# Fitting an antibody Fv to a START-like domain

The site on this START-like domain-containing protein, from a Bacteroidota bacterium, posed a mixed chemical problem. Its helices placed hydrophobic side chains among hydroxyls, carboxylates and a histidine, and nearby strands added further charges. A binder had to cover the nonpolar patches while offering partners to the polar groups it shielded from water.

Target: MVERVKLDLEFVIKSSPTILFQYLSTPSGLVEWFCDDVNIKGSKSYIFFWDGEENPAELVKKVNGKLVKFKLLNNPAEEYFQFEVTKDELTGDIGLLITDFVDADEVEDMNMIWESQVSDLRHALGLA

Starting Fv: VH: QVQLKESGPGLVAPSQSLSITCTVSGFSLTSKLVNWVRQPPGKGLEWLGMIFRKGKEKYNSALKSRLSISKDNSKSQVFLKMNSLHTDDTARYYCARSQGSLLDYWGQGTTLTVSS VL: DIQMTQSPASLSASVGETVTITCRASGNIDGYLAWYQQKQGKSPQLLVYYTDELADGVPSRFSGSGSGTQYSLKINSLQPEDFGSYYCQHNQFWPYTFGGGTKLEIK

All structures were computed, and every change in binding was a prediction, not a measurement. Numbering runs sequentially along each chain. Binder residues are marked heavy or light, and all others belong to the target. Each trial was compared with the reference, the best design up to that point.

## 1. Heavy S31D + heavy R53W

Heavy Ser31 in CDR-H1 rested against target His123. Heavy Arg53 in CDR-H2 touched Ala124 and held Glu32 through a salt bridge and a hydrogen bond to its backbone. The variant ranked higher and became the reference.

Heavy Asp31 now hydrogen-bonded to His123, while heavy Trp53 hydrogen-bonded to Glu32 and lay across Glu32, Asp120 and His123. Either a polar partner for the histidine or the broad indole surface could have helped, and this trial could not separate them.

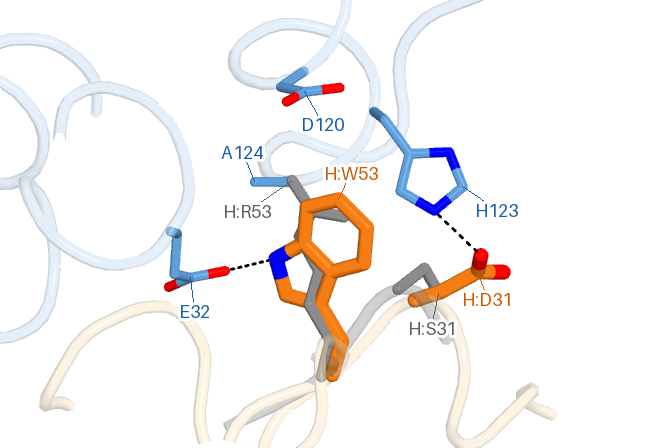
Heavy S31D + heavy R53W near target Glu32, Asp120, His123 and Ala124, with old side chains gray, new ones orange and target residues blue. These views use one predicted model apiece and draw its polar contacts as dashes; some don't hold up in repeat predictions, and the text doesn't count them.

## 2. Heavy D31N + light Y50H

Heavy Asp31 hydrogen-bonded to His123, and light Tyr50 in CDR-L2 leaned on Thr18. The pair was predicted to bind more weakly and was dropped.

Light His50 still met Thr18, but heavy Asn31 touched His123 without the hydrogen bond. A neutral amide may have suited the histidine less than a carboxylate, although the light-chain replacement could also have contributed.

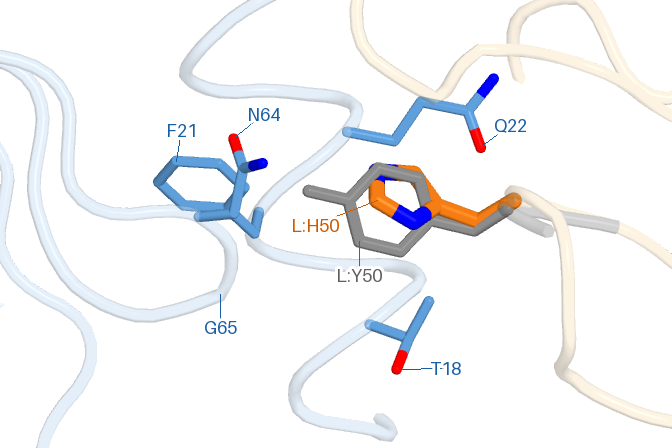
Light Y50H beside target Thr18, Phe21 and Gln22.

## 3. Heavy Q99F

Heavy Gln99 in CDR-H3 sat against Tyr23. With phenylalanine there, the design ranked about the same, and the reference stayed.

The ring reached Ile19 and Leu125 as well as Tyr23, while heavy Gly100 lost a backbone hydrogen bond to Ser28. Added nonpolar contact and lost polar contact may have cancelled out.

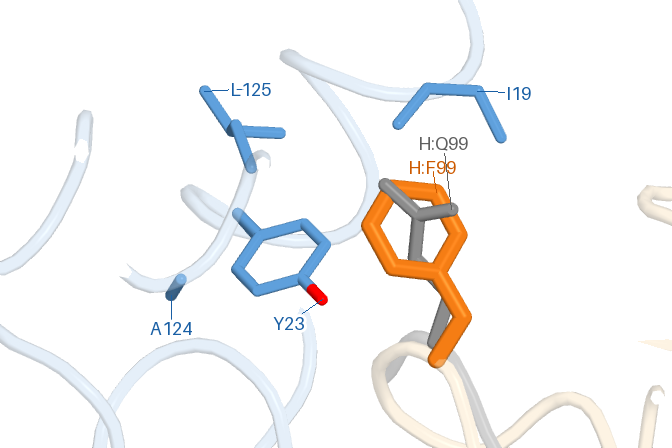
Heavy Q99F among target Ile19, Tyr23, Ala124 and Leu125.

## 4. Heavy T30I + heavy D31W

Both CDR-H1 residues had hydrogen-bonded to His123, heavy Thr30 through its backbone. These replacements were expected to hurt badly, and neither was kept.

Heavy Ile30 made no lasting contact, and heavy Trp31 merely rested on His123. Heavy Trp53 also lost its hold on His123 and its hydrogen bond to Glu32, suggesting that the added bulk had disturbed a polar network shared by two loops.

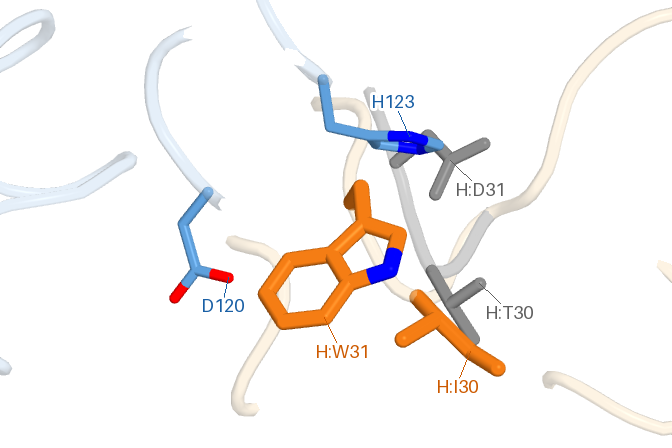
Heavy T30I + heavy D31W near target Asp120 and His123, with the old binder overlaid on the new pose.

## 5. Heavy K56W + light D30Q

Heavy Lys56 in CDR-H2 formed a salt bridge with Asp37. Light Asp30 in CDR-L1 formed another with Lys62 and hydrogen-bonded to Asn64. The variant ranked far lower and was set aside.

It could not be placed reliably on the target, so its contacts were unknown. Removing two charge pairs at once was a plausible cause.

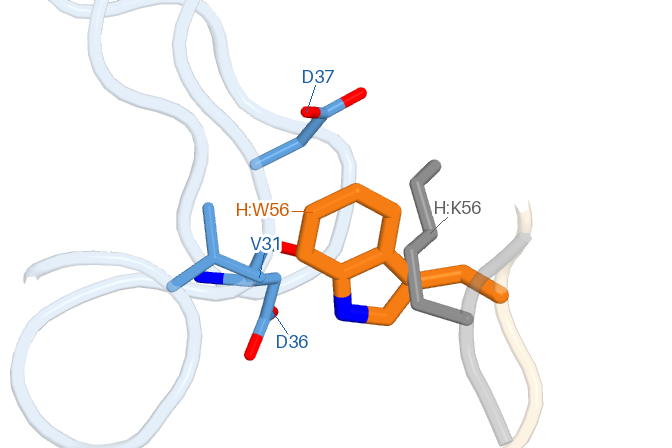
Heavy K56W near target Val31, Asp36 and Asp37, with the variant overlaid on the earlier design's pose.

## 6. Heavy K32N

Heavy Lys32 in CDR-H1 only grazed Ala124. The variant was far inferior by the score, leaving the reference unchanged.

Heavy Asn32 had no stable partner on the target. The contacts did not explain so large a loss, though lysine may have supported the loop's shape or attracted the target's acidic groups from a distance.

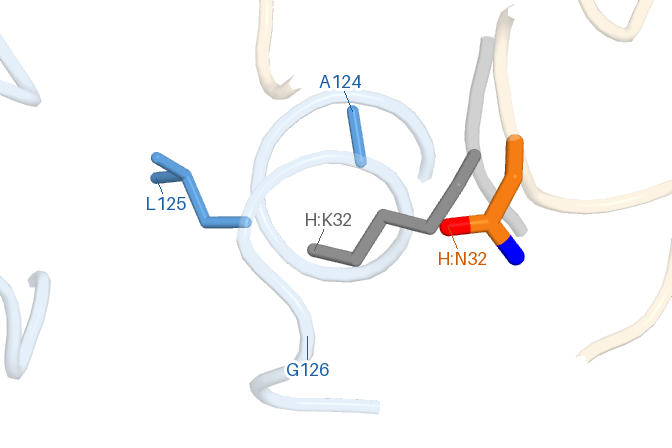
Heavy K32N beside target Ala124, Leu125 and Gly126.

## 7. Heavy T30Q + light Y50F

Heavy Thr30 bonded to His123 through its backbone, and light Tyr50 touched Thr18. Predicted binding was essentially unchanged, and the pair was not adopted.

Both contacts survived. This made chemical sense, since a backbone hydrogen bond can tolerate some side-chain changes and phenylalanine preserves tyrosine's ring.

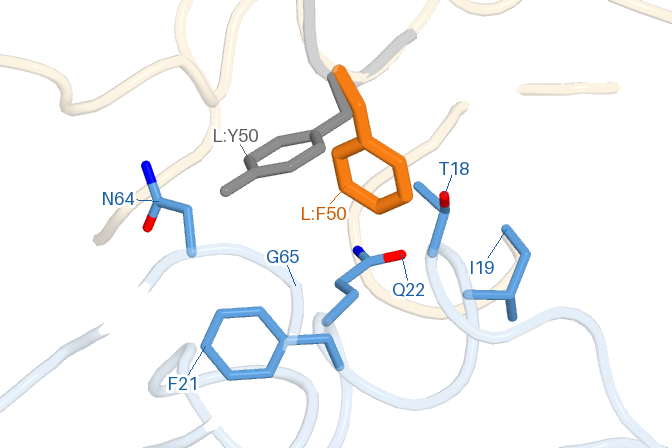
Light Y50F near target Thr18, Ile19, Phe21 and Gln22.

## 8. Light F93D

Light Phe93 in CDR-L3 covered Pro27, Asn39 and Ile40. The aspartate variant was predicted to bind more tightly and became the reference.

Light Asp93 retained only the Pro27 contact. Elsewhere, heavy Gln99 gained hydrogen bonds to Tyr23 and the Ala124 backbone, and light Tyr32 reached Gln22, while heavy Gly100 lost its bonds to Ser28 and Glu32. Local contacts did not account for the gain. Removing the ring may have let the Fv settle differently.

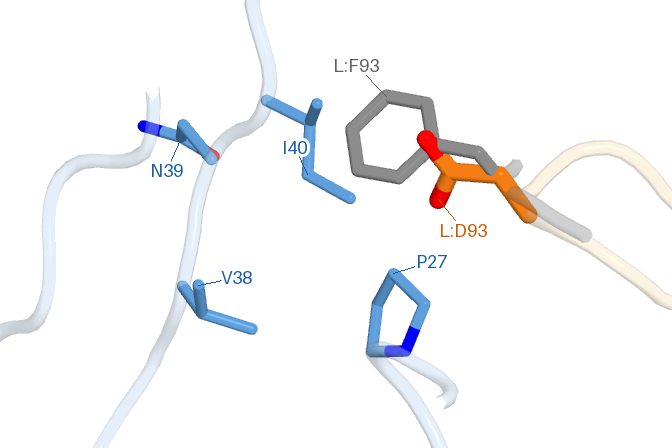
Light F93D beside target Pro27, Val38, Asn39 and Ile40.

## 9. Heavy W53R

Heavy Trp53 hydrogen-bonded to Glu32 and also touched Asp120 and His123. Restoring the original arginine left the ranking about level, so tryptophan remained.

Heavy Arg53 regained its salt bridge with Glu32 and its bond to that residue's backbone. Charge pairing and aromatic contact seemed comparably useful here. This pointed to heavy S31D as the likelier source of the gain in trial 1, although the light chain had since changed.

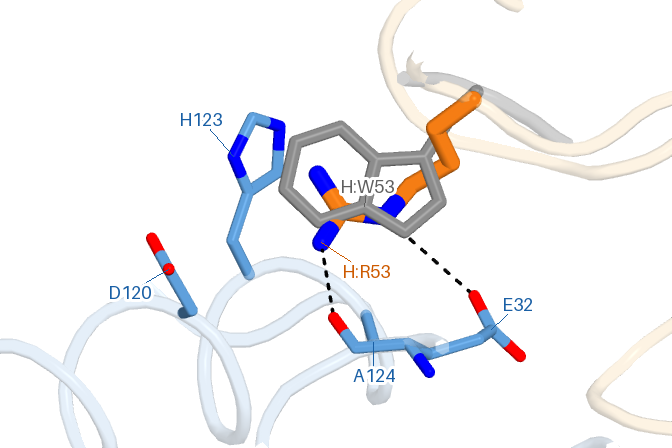
Heavy W53R among target Glu32, Asp120, His123 and Ala124.

## 10. Heavy D31G + heavy L102F

Heavy Asp31 hydrogen-bonded to His123, whereas heavy Leu102 in CDR-H3 just brushed Ile19 and Gln22. The combination ranked far worse and was discarded.

Heavy Phe102 remained equally peripheral, and heavy Gly31 scarcely reached His123 and Ala124. The missing carboxylate was a likely cost, though the larger ring could not be cleared of blame.

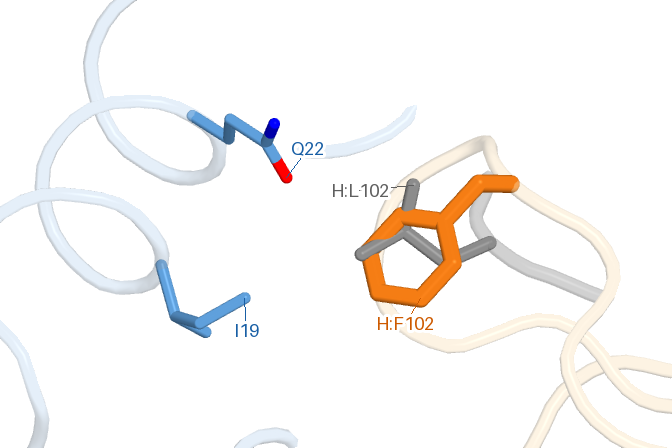
Heavy L102F near target Ile19 and Gln22.

## 11. Heavy D31S + heavy F52M

Heavy Asp31 partnered His123, and heavy Phe52 in CDR-H2 lay over Ser28, Val31 and Glu32. Much weaker binding was predicted, and the reference stood.

Heavy Ser31 touched His123 without bonding to it, heavy Met52 missed Glu32, and heavy Gln99 lost its hydrogen bonds to Tyr23 and Ala124. This again fitted a preference for aspartate, but a flexible methionine may also have covered the helix less well than a flat ring.

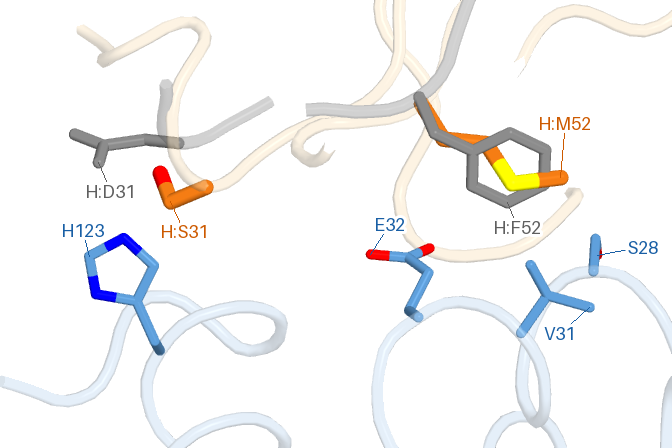
Heavy D31S + heavy F52M with target Ser28, Val31, Glu32 and His123.

## 12. Heavy L102R + light D30T

Heavy Leu102 skimmed Ile19 and Gln22, and light Asp30 paired with Lys62. Together the replacements were expected to hurt severely, so both were rejected.

No dependable binding geometry emerged. As in trial 5, the acid facing Lys62 had been removed, which suggested that this salt bridge mattered. A bulky cation in CDR-H3 was another possible cause.

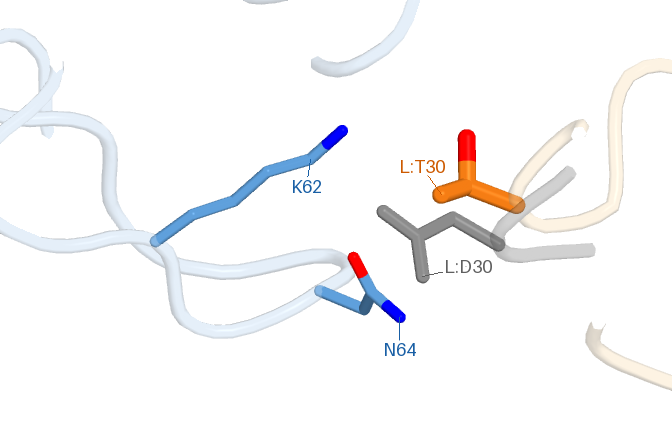
Light D30T beside target Lys62 and Asn64.

## 13. Heavy L33P + heavy G100A

Heavy Leu33 in CDR-H1 touched Glu32, and the backbone of heavy Gly100 in CDR-H3 hydrogen-bonded to Tyr23. This variant was superior by the score and became the reference.

Heavy Pro33 still met Glu32, while heavy Ala100 kept the backbone bond and nestled against Gln22 and Tyr23. Heavy Lys32 gained a hydrogen bond to the Ala124 backbone and heavy Ser101 one to Ser28, although heavy Gln99 gave up its bonds to Tyr23 and Ala124. Both replacements restrict backbone motion and may have steadied their loops, but neither was tested alone.

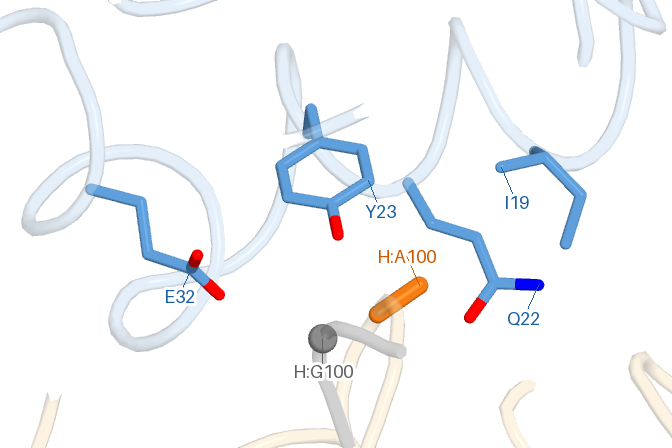
Heavy G100A among target Ile19, Gln22, Tyr23 and Glu32.

## 14. Heavy K32N + heavy K54D

Heavy Lys32 bonded to the Ala124 backbone, and heavy Lys54 in CDR-H2 formed a salt bridge with Asp120. The design ranked far lower and was not retained.

Neither new residue held a target contact, and heavy Trp53 lost Glu32. Heavy Asp54 may have repelled Asp120, but its share was uncertain because heavy K32N alone had already been costly.

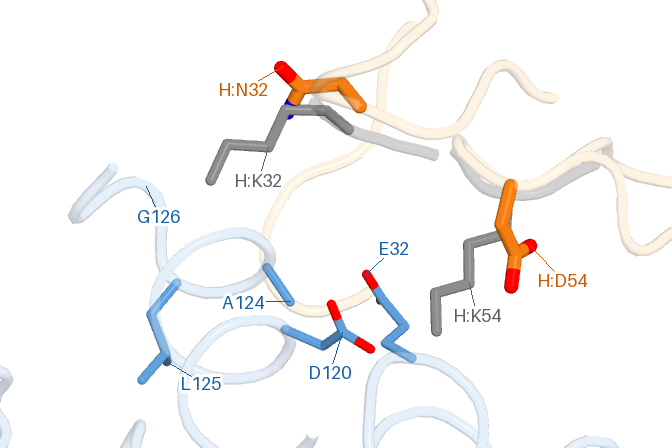
Heavy K32N + heavy K54D near target Glu32, Asp120 and Ala124.

## The resulting design and the target's preferences

The best design came from trial 13 and ranked far higher than the start, with a confidently predicted interface. It carried heavy S31D + L33P + R53W + G100A and light F93D.

Final Fv: VH: QVQLKESGPGLVAPSQSLSITCTVSGFSLTDKPVNWVRQPPGKGLEWLGMIFWKGKEKYNSALKSRLSISKDNSKSQVFLKMNSLHTDDTARYYCARSQASLLDYWGQGTTLTVSS VL: DIQMTQSPASLSASVGETVTITCRASGNIDGYLAWYQQKQGKSPQLLVYYTDELADGVPSRFSGSGSGTQYSLKINSLQPEDFGSYYCQHNQDWPYTFGGGTKLEIK

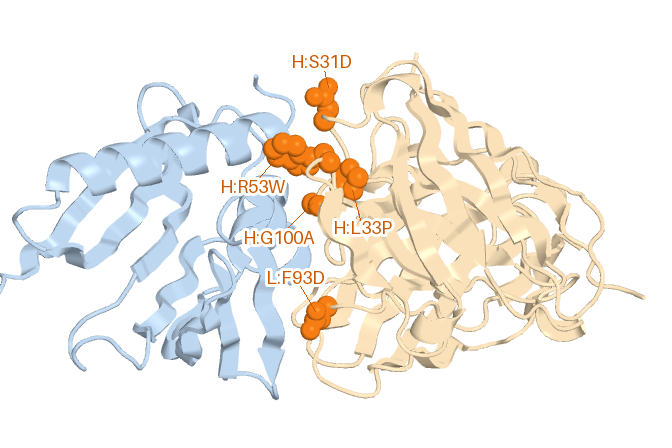
The whole final complex, with the target pale blue, the binder pale orange and side chains that differ from the start as orange spheres.

The predictions favored matched polar partners, notably aspartate at heavy 31 for His123 and lysine at heavy 32 near Ala124. They also supported keeping the salt bridges from heavy Lys54 to Asp120, heavy Lys56 to Asp37 and light Asp30 to Lys62, although among these positions only heavy 32 was changed alone.

Over the helices, the preferred design had phenylalanine at heavy 52 and the compact pair of heavy Pro33 and heavy Ala100. Heavy 53 accepted tryptophan or arginine, and light 50 tyrosine or phenylalanine. Heavy Lys58 and the light-chain aromatics Tyr32, Tyr49, Trp94 and Tyr96 also lined the interface but went untested.

The predictions argued against neutralizing or reversing the paired charges, crowding His123 with hydrophobic CDR-H1 residues, or adding rings simply for more contact. Phenylalanine brought no gain at heavy 99, and at light 93 the smaller aspartate was favored.